Review of a minibinder against an Hpt domain

A lone tyrosine at the end of a phenylalanine-rich stretch was the most distinctive residue of this site. The target was an Hpt domain-containing protein from Hominibacterium faecale, possibly just one domain of it, and the binder was a 94-residue helical miniprotein. All structures and binding effects here were computed, and would need confirming by experiment.

Target sequence: MAVLKEIFKKYGADYETTMSRFMGNEQMYLRILAMLPRDENLHKLDHALQAGDYQAAFDAAHTLKGMAGNLGLRSSLFSFFRSFFYLL

Starting binder: MNYEEFFEKLLEDLENGKPENALFSGFFIMARRVKHLLKDLNDEGREELKRMGEKYVDEIEKAYKEGASPEELAELFLKHLKAFEEFYEKYKKQ

Backbone model:
Amino acid sequence: MAVLKEIFKKYGADYETTMSRFMGNEQMYLRILAMLPRDENLHKLDHALQAGDYQAAFDAAHTLKGMAGNLGLRSSLFSFFRSFFYLL
Amino acid sequence: MNYEEFFEKLLEDLENGKPENALFSGFFIMARRVKHLLKDLNDEGREELKRMGEKYVDEIEKAYKEGASPEELAELFLKHLKAFEEFYEKYKKQ
Repeated sequence: MAVLKEIFKKYGADYETTMSRFMGNEQMYLRILAMLPRDENLHKLDHALQAGDYQAAFDAAHTLKGMAGNLGLRSSLFSFFRSFFYLL
Repeated sequence: MNYEEFFEKLLEDLENGKPENALFSGFFIMARRVKHLLKDLNDEGREELKRMGEKYVDEIEKAYKEGASPEELAELFLKHLKAFEEFYEKYKKQ
């Protein structure tokens, strides 16, 4: 899908490296990306924040960092959070 | 809210790891905290908080690219977290 590649260029993300992790399966990538707001580690982060347990909060955030990196989002950190800050 | 613990953990990450990784964690934590605050805001409050979120990302990006120290970045994250919570107290539905 040429649209996804253009989006990667717009946000400074590495399309080729990211797609290699998904064996070129853009539909799989888009499904996993759409699931990020509902990821179990976000629920762990929420629980930790509600309990005021910042050690657990940072542990969950470190796990989410790895997933976002696999989705190619770390190279466009600021654009990612600008677009998804309040939705996550 | 335990602002001191948030500041200390973020500062540890910034000092001991790659700065972009620590920034990512800080933004995730702030985003999830903000999402909990959003649940109780009216529509006007939600729209204003969106603008605040974009502004705060811009400010941290500028500071990072201008070479802000780990302590300066952690202070900036804490400043924004406090601003979100102050805003919430002003615009909560209850």

Every swap was made in the binder, and each design was built on the running best and compared with it. The starting binder, which the model could not place reliably on the target, was the first running best.

Design 1. M30R/L38A changed two hydrophobic residues in helix 2, neither with an established contact. The design scored below the starting binder and was dropped. Its position on the target remained uncertain, so neither the added charge nor the shortened side chain could be blamed.

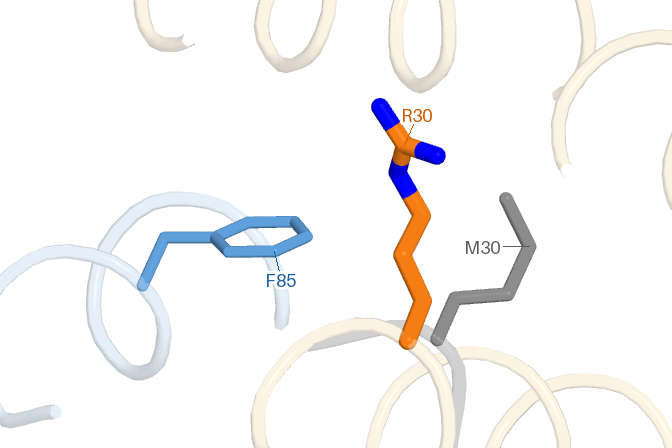
M30R near target F85, with the old binder laid onto the new pose, the old side chain in gray, the new one in orange and the target in blue. Each close-up shows one of several predicted models, with close polar atoms joined by dashes; the text goes by what most predictions agree on, which may be fewer bonds.

Design 2. E61K reversed a charge in helix 3, where the glutamate had no known partner. The swap was predicted to impair binding and was not kept. No dependable complex emerged to show why.

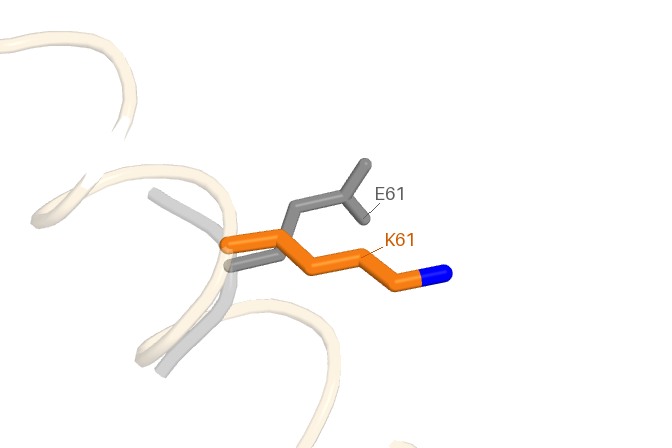
E61K, with the old binder laid onto the new pose and no target residue close enough to draw.

Design 3. F24Y/R32K added a hydroxyl to one helix 2 residue and exchanged the basic group of another; neither original had reliable contacts. Predicted affinity fell, and the pair was discarded. With the binding mode unresolved, the loss had no structural explanation.

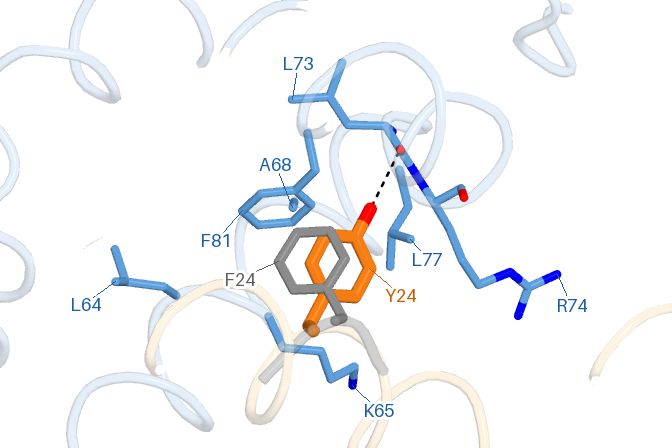
F24Y among target L64, K65, A68, L73, R74, L77 and F81.

Design 4. K50Y put an aromatic ring in helix 3, replacing a lysine with no defined contacts. The design scored about level with the start, which stayed the running best. Y50 packed against target Y11 and Y86, but these contacts brought no net predicted gain.

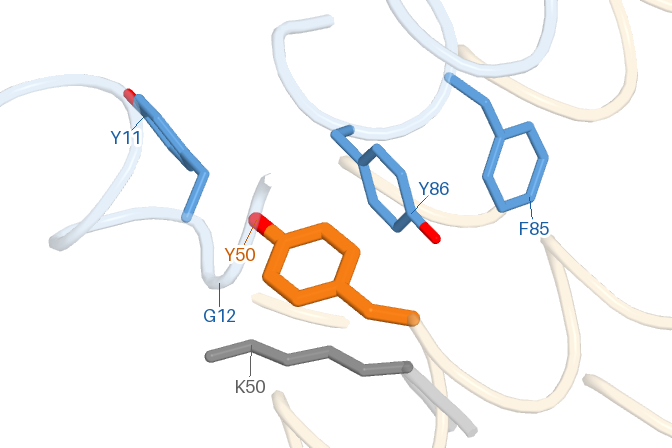
K50Y near target Y11, F85 and Y86.

Design 5. K50R replaced the same lysine while preserving its charge. It was predicted to be harmless but no help, and was left out. The arginine could not be assigned a partner.

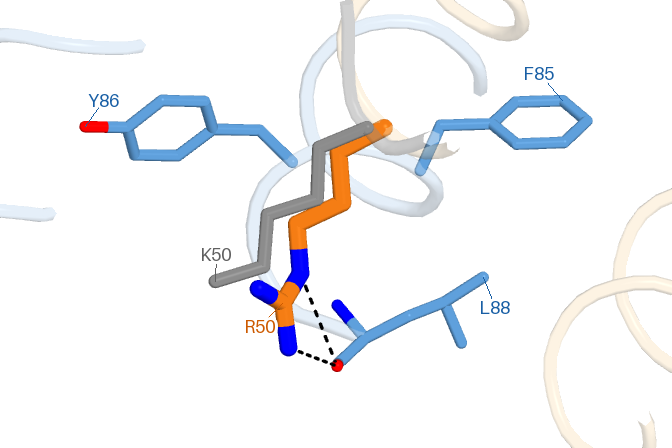
K50R near target F85, Y86 and L88.

Design 6. M1I/M30D introduced a branched residue at the N-terminus and an acid in helix 2, replacing methionines whose contacts were unknown. The pair was expected to hurt and was set aside. Placement was again uncertain. Both designs that charged position 30 had lost ground, but each carried a second swap.

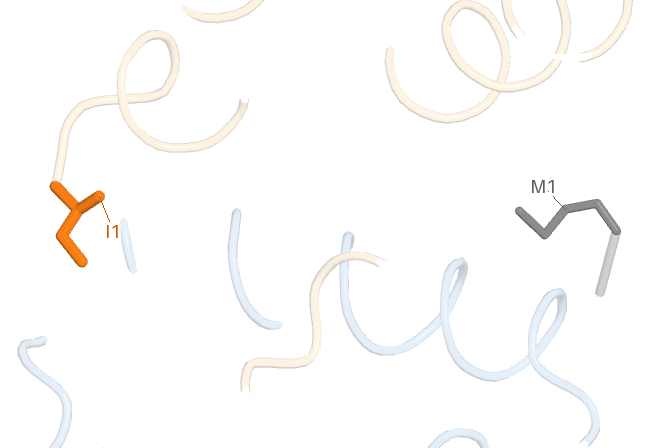
M1I, with the old binder laid onto the new pose and no target residue within drawing range.

Design 7. F6Y added a hydroxyl to a helix 1 phenylalanine with no established target neighbours. This design scored below the start and was not retained. A polar group may have suited the position poorly, but no trustworthy contacts supported that idea.

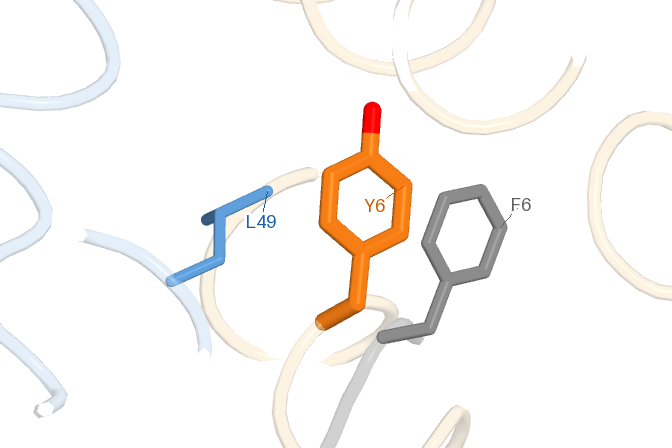
F6Y near target L49, with the old binder laid onto the new pose.

Design 8. R33I/L38R removed a charge from one point in helix 2 and added one further along, at positions with no defined contacts so far. Predicted affinity rose, and this became the running best, now with a credible binding mode. I33 packed against target L49, while binder R38 lay against target Y86 and hydrogen-bonded to it, including to its backbone. Isoleucine plausibly suited a leucine neighbour better than arginine had, and the new arginine could reach polar groups, but the two contributions were not separated.

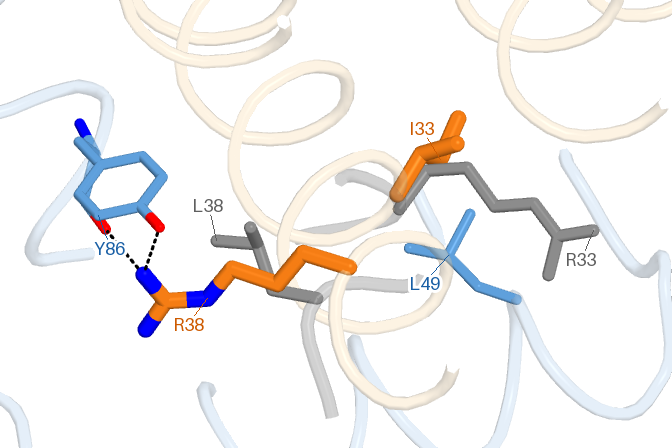
R33I/L38R with target L49 and Y86.

Design 9. I29M replaced a helix 2 isoleucine that packed against target A57, F58 and A61. The design scored far below the running best and was rejected. The model could no longer settle on a binding mode. Since both residues were hydrophobic, shape was the likely issue: a compact, branched side chain may have fitted against the alanines where a longer one could not.

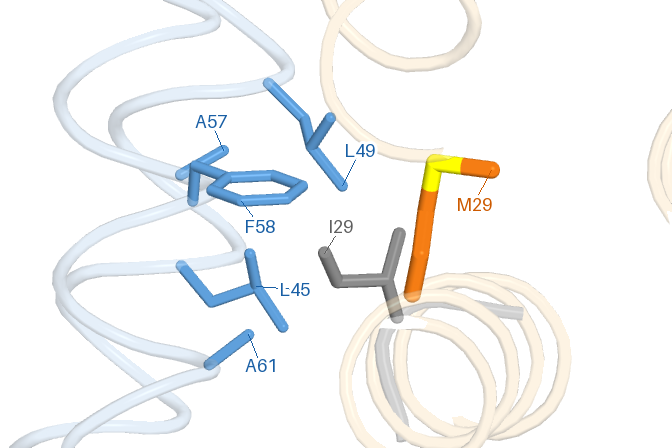
I29M near target L45, L49, A57, F58 and A61.

Design 10. F24M replaced a helix 2 ring that touched target L64, K65, A68, L73, L77 and F81. The swap was predicted to improve binding and was carried forward. M24 kept K65, L73, L77 and F81, gave up L64 and A68, and reached R74. Binder F28 picked up target A68 and binder V57 met target F78, while contacts with target Y54, A57 and F58 were lost elsewhere. A flexible side chain probably let the helix settle better than a rigid ring did.

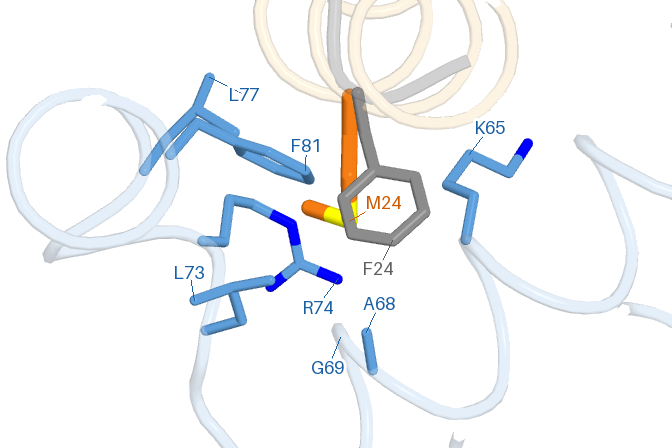
F24M among target K65, A68, L73, R74, L77 and F81.

Design 11. H36R lengthened a helix 2 residue that only grazed target Q50. The design scored above the running best and replaced it. R36 merely brushed target L49 and Q50, although binder N2 gained a backbone hydrogen bond to target Y54 and binder S25 met target A61. The arginine's own contacts did little to explain the gain.

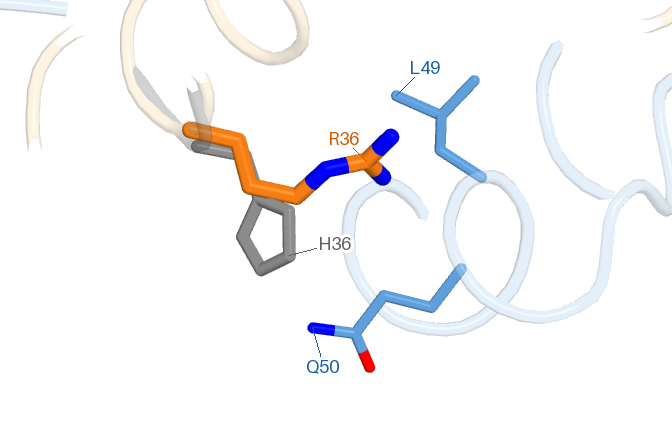
H36R beside target L49 and Q50.

Design 12. E54R reversed the charge of a helix 3 glutamate lying against target R82. Predicted affinity hardly moved, and the glutamate stayed. R54 made only glancing contact with R82, and the hydrogen bond from binder N2 disappeared. Like charges might have repelled, but the arginine perhaps had room to turn away.

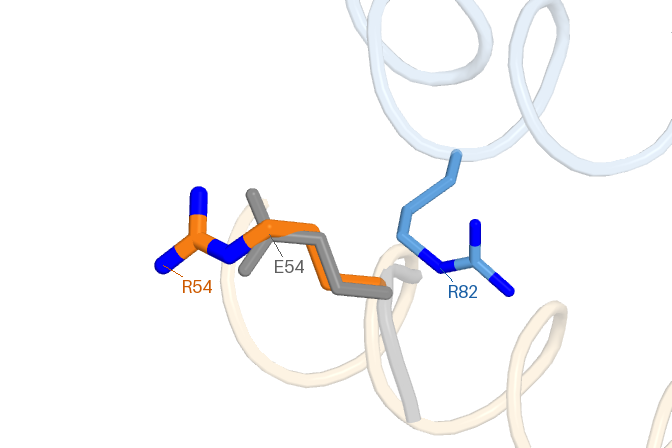
E54R beside target R82.

Design 13. A31S added a hydroxyl to a helix 2 alanine that packed against target F85 and L88. It was predicted to be harmless, with no benefit, and was not adopted. S31 kept both neighbours, suggesting that either small side chain fitted.

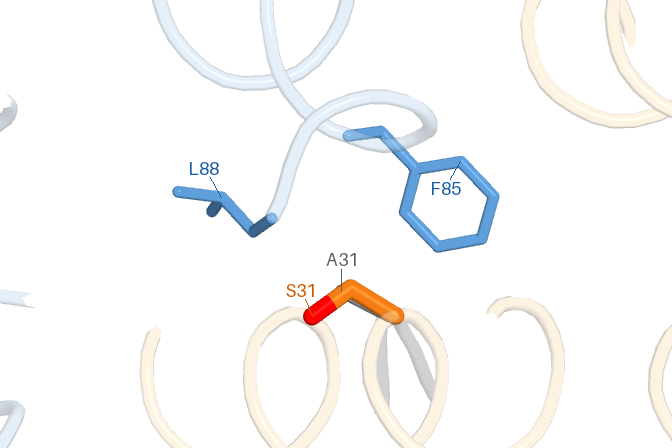
A31S against target F85 and L88.

Design 14. Y56M replaced a helix 3 tyrosine resting on target F85. The design scored about the same as the running best, which stood. M56 also packed on F85, so the contact apparently needed neither the ring nor its hydroxyl.

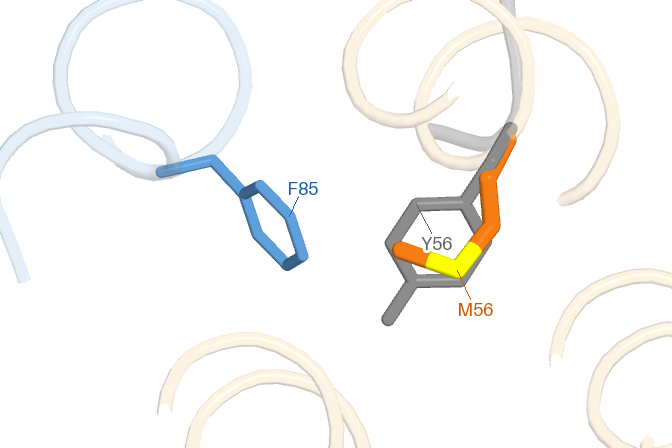
Y56M against target F85.

Design 15. N21D placed an acid in helix 2, where the asparagine had touched target K65 and hydrogen-bonded to target R74. The swap was expected to help and joined the running best. D21 formed salt bridges with both residues, with some repacking elsewhere. Aspartate, nearly identical in shape to asparagine, probably gained by matching these positive charges.

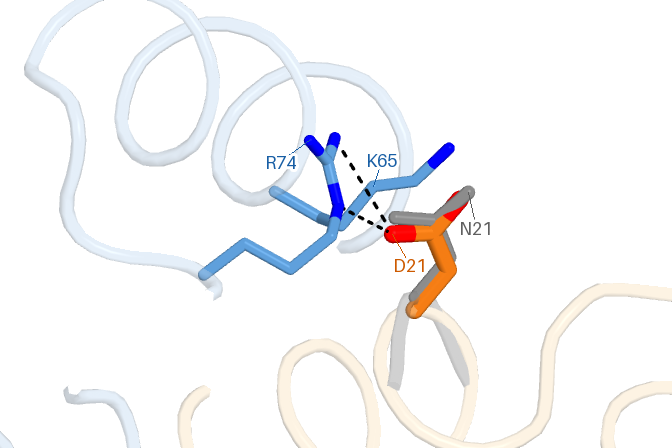
N21D with target K65 and R74.

Design 16. G53A added a methyl group in helix 3, where glycine had scarcely reached target F85. Predicted affinity was essentially unchanged, and glycine was retained. A53 packed against F85, but binder V57 lost target F78, which may have offset any benefit.

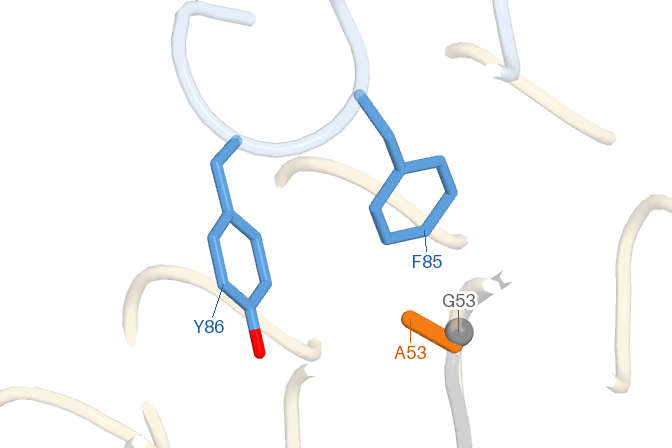
G53A near target F85 and Y86.

Design 17. K18E/R32A changed a loop lysine with no lasting target contact and a well-connected helix 2 arginine. R32 had packed against target L42, L45 and L88, formed a salt bridge with D46 and hydrogen-bonded to the L88 backbone. The pair was predicted to improve binding and was kept. E18 stayed clear of the target, while A32 packed against L42, L45 and D46. Binder F6 gained target Y54, and binder F28 exchanged target L88 for L36 and F84. Removing a bulky charge from among leucines may have allowed a closer fit, though a contribution from K18E could not be excluded.

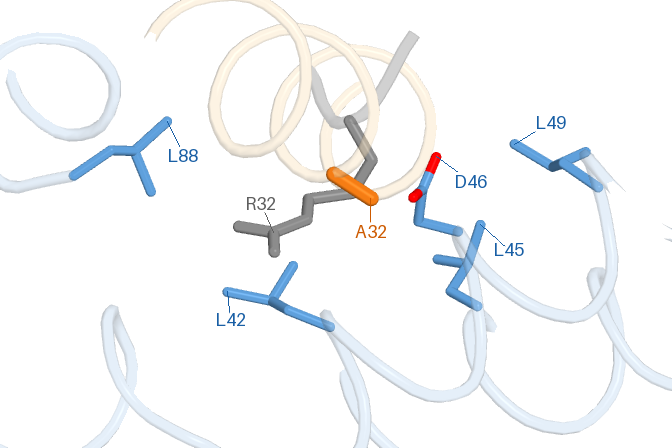
R32A among target L42, L45, D46, L49 and L88.

Design 17 was the best overall, carrying K18E/N21D/F24M/R32A/R33I/H36R/L38R. It scored far above the start and had a confidently modelled interface.

Final binder: MNYEEFFEKLLEDLENGEPEDALMSGFFIMAAIVKRLRKDLNDEGREELKRMGEKYVDEIEKAYKEGASPEELAELFLKHLKAFEEFYEKYKKQ

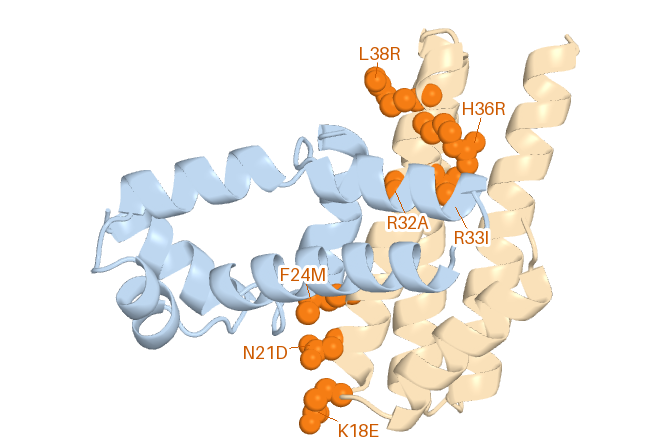
The final complex, with the target in pale blue, the binder in pale orange and the side chains that differ from the start as orange spheres.

The predictions favored a hydrophobic face on binder helix 2, laid along the target's helices. Flexible M24 met target A68, L77 and F81, with binder F27 on target L77, F78 and F81 and binder F28 reaching target L36, L64 and F84. Branched I29 fitted against target L45, F58 and A61. Small A32 and nonpolar I33 faced target L42, L45 and L49, although each arrived with a second swap. On the flanks, helix 1 covered target Y54 and F58, and helix 3 covered target F78 and F85.

Around that core, the predictions favored complementary charges. An acid at binder position 21, beside target K65 and R74, had the clearest support, though only its R74 salt bridge remained in the final model. There, binder R36 paired with target D46, and binder D58 and E61 with target R82. Binder R38 ended up against target L88, so its earlier hydrogen bonds to Y86 looked less dependable.

The predictions argued most strongly against methionine at binder position 29. Tyrosine at 6 and lysine at 61 also fared poorly, as did charges at 30, which finally faced target F85, though those were never tested alone. Single swaps at binder positions 31, 50, 53, 54 and 56, near the target's C-terminal stretch, offered no predicted gain.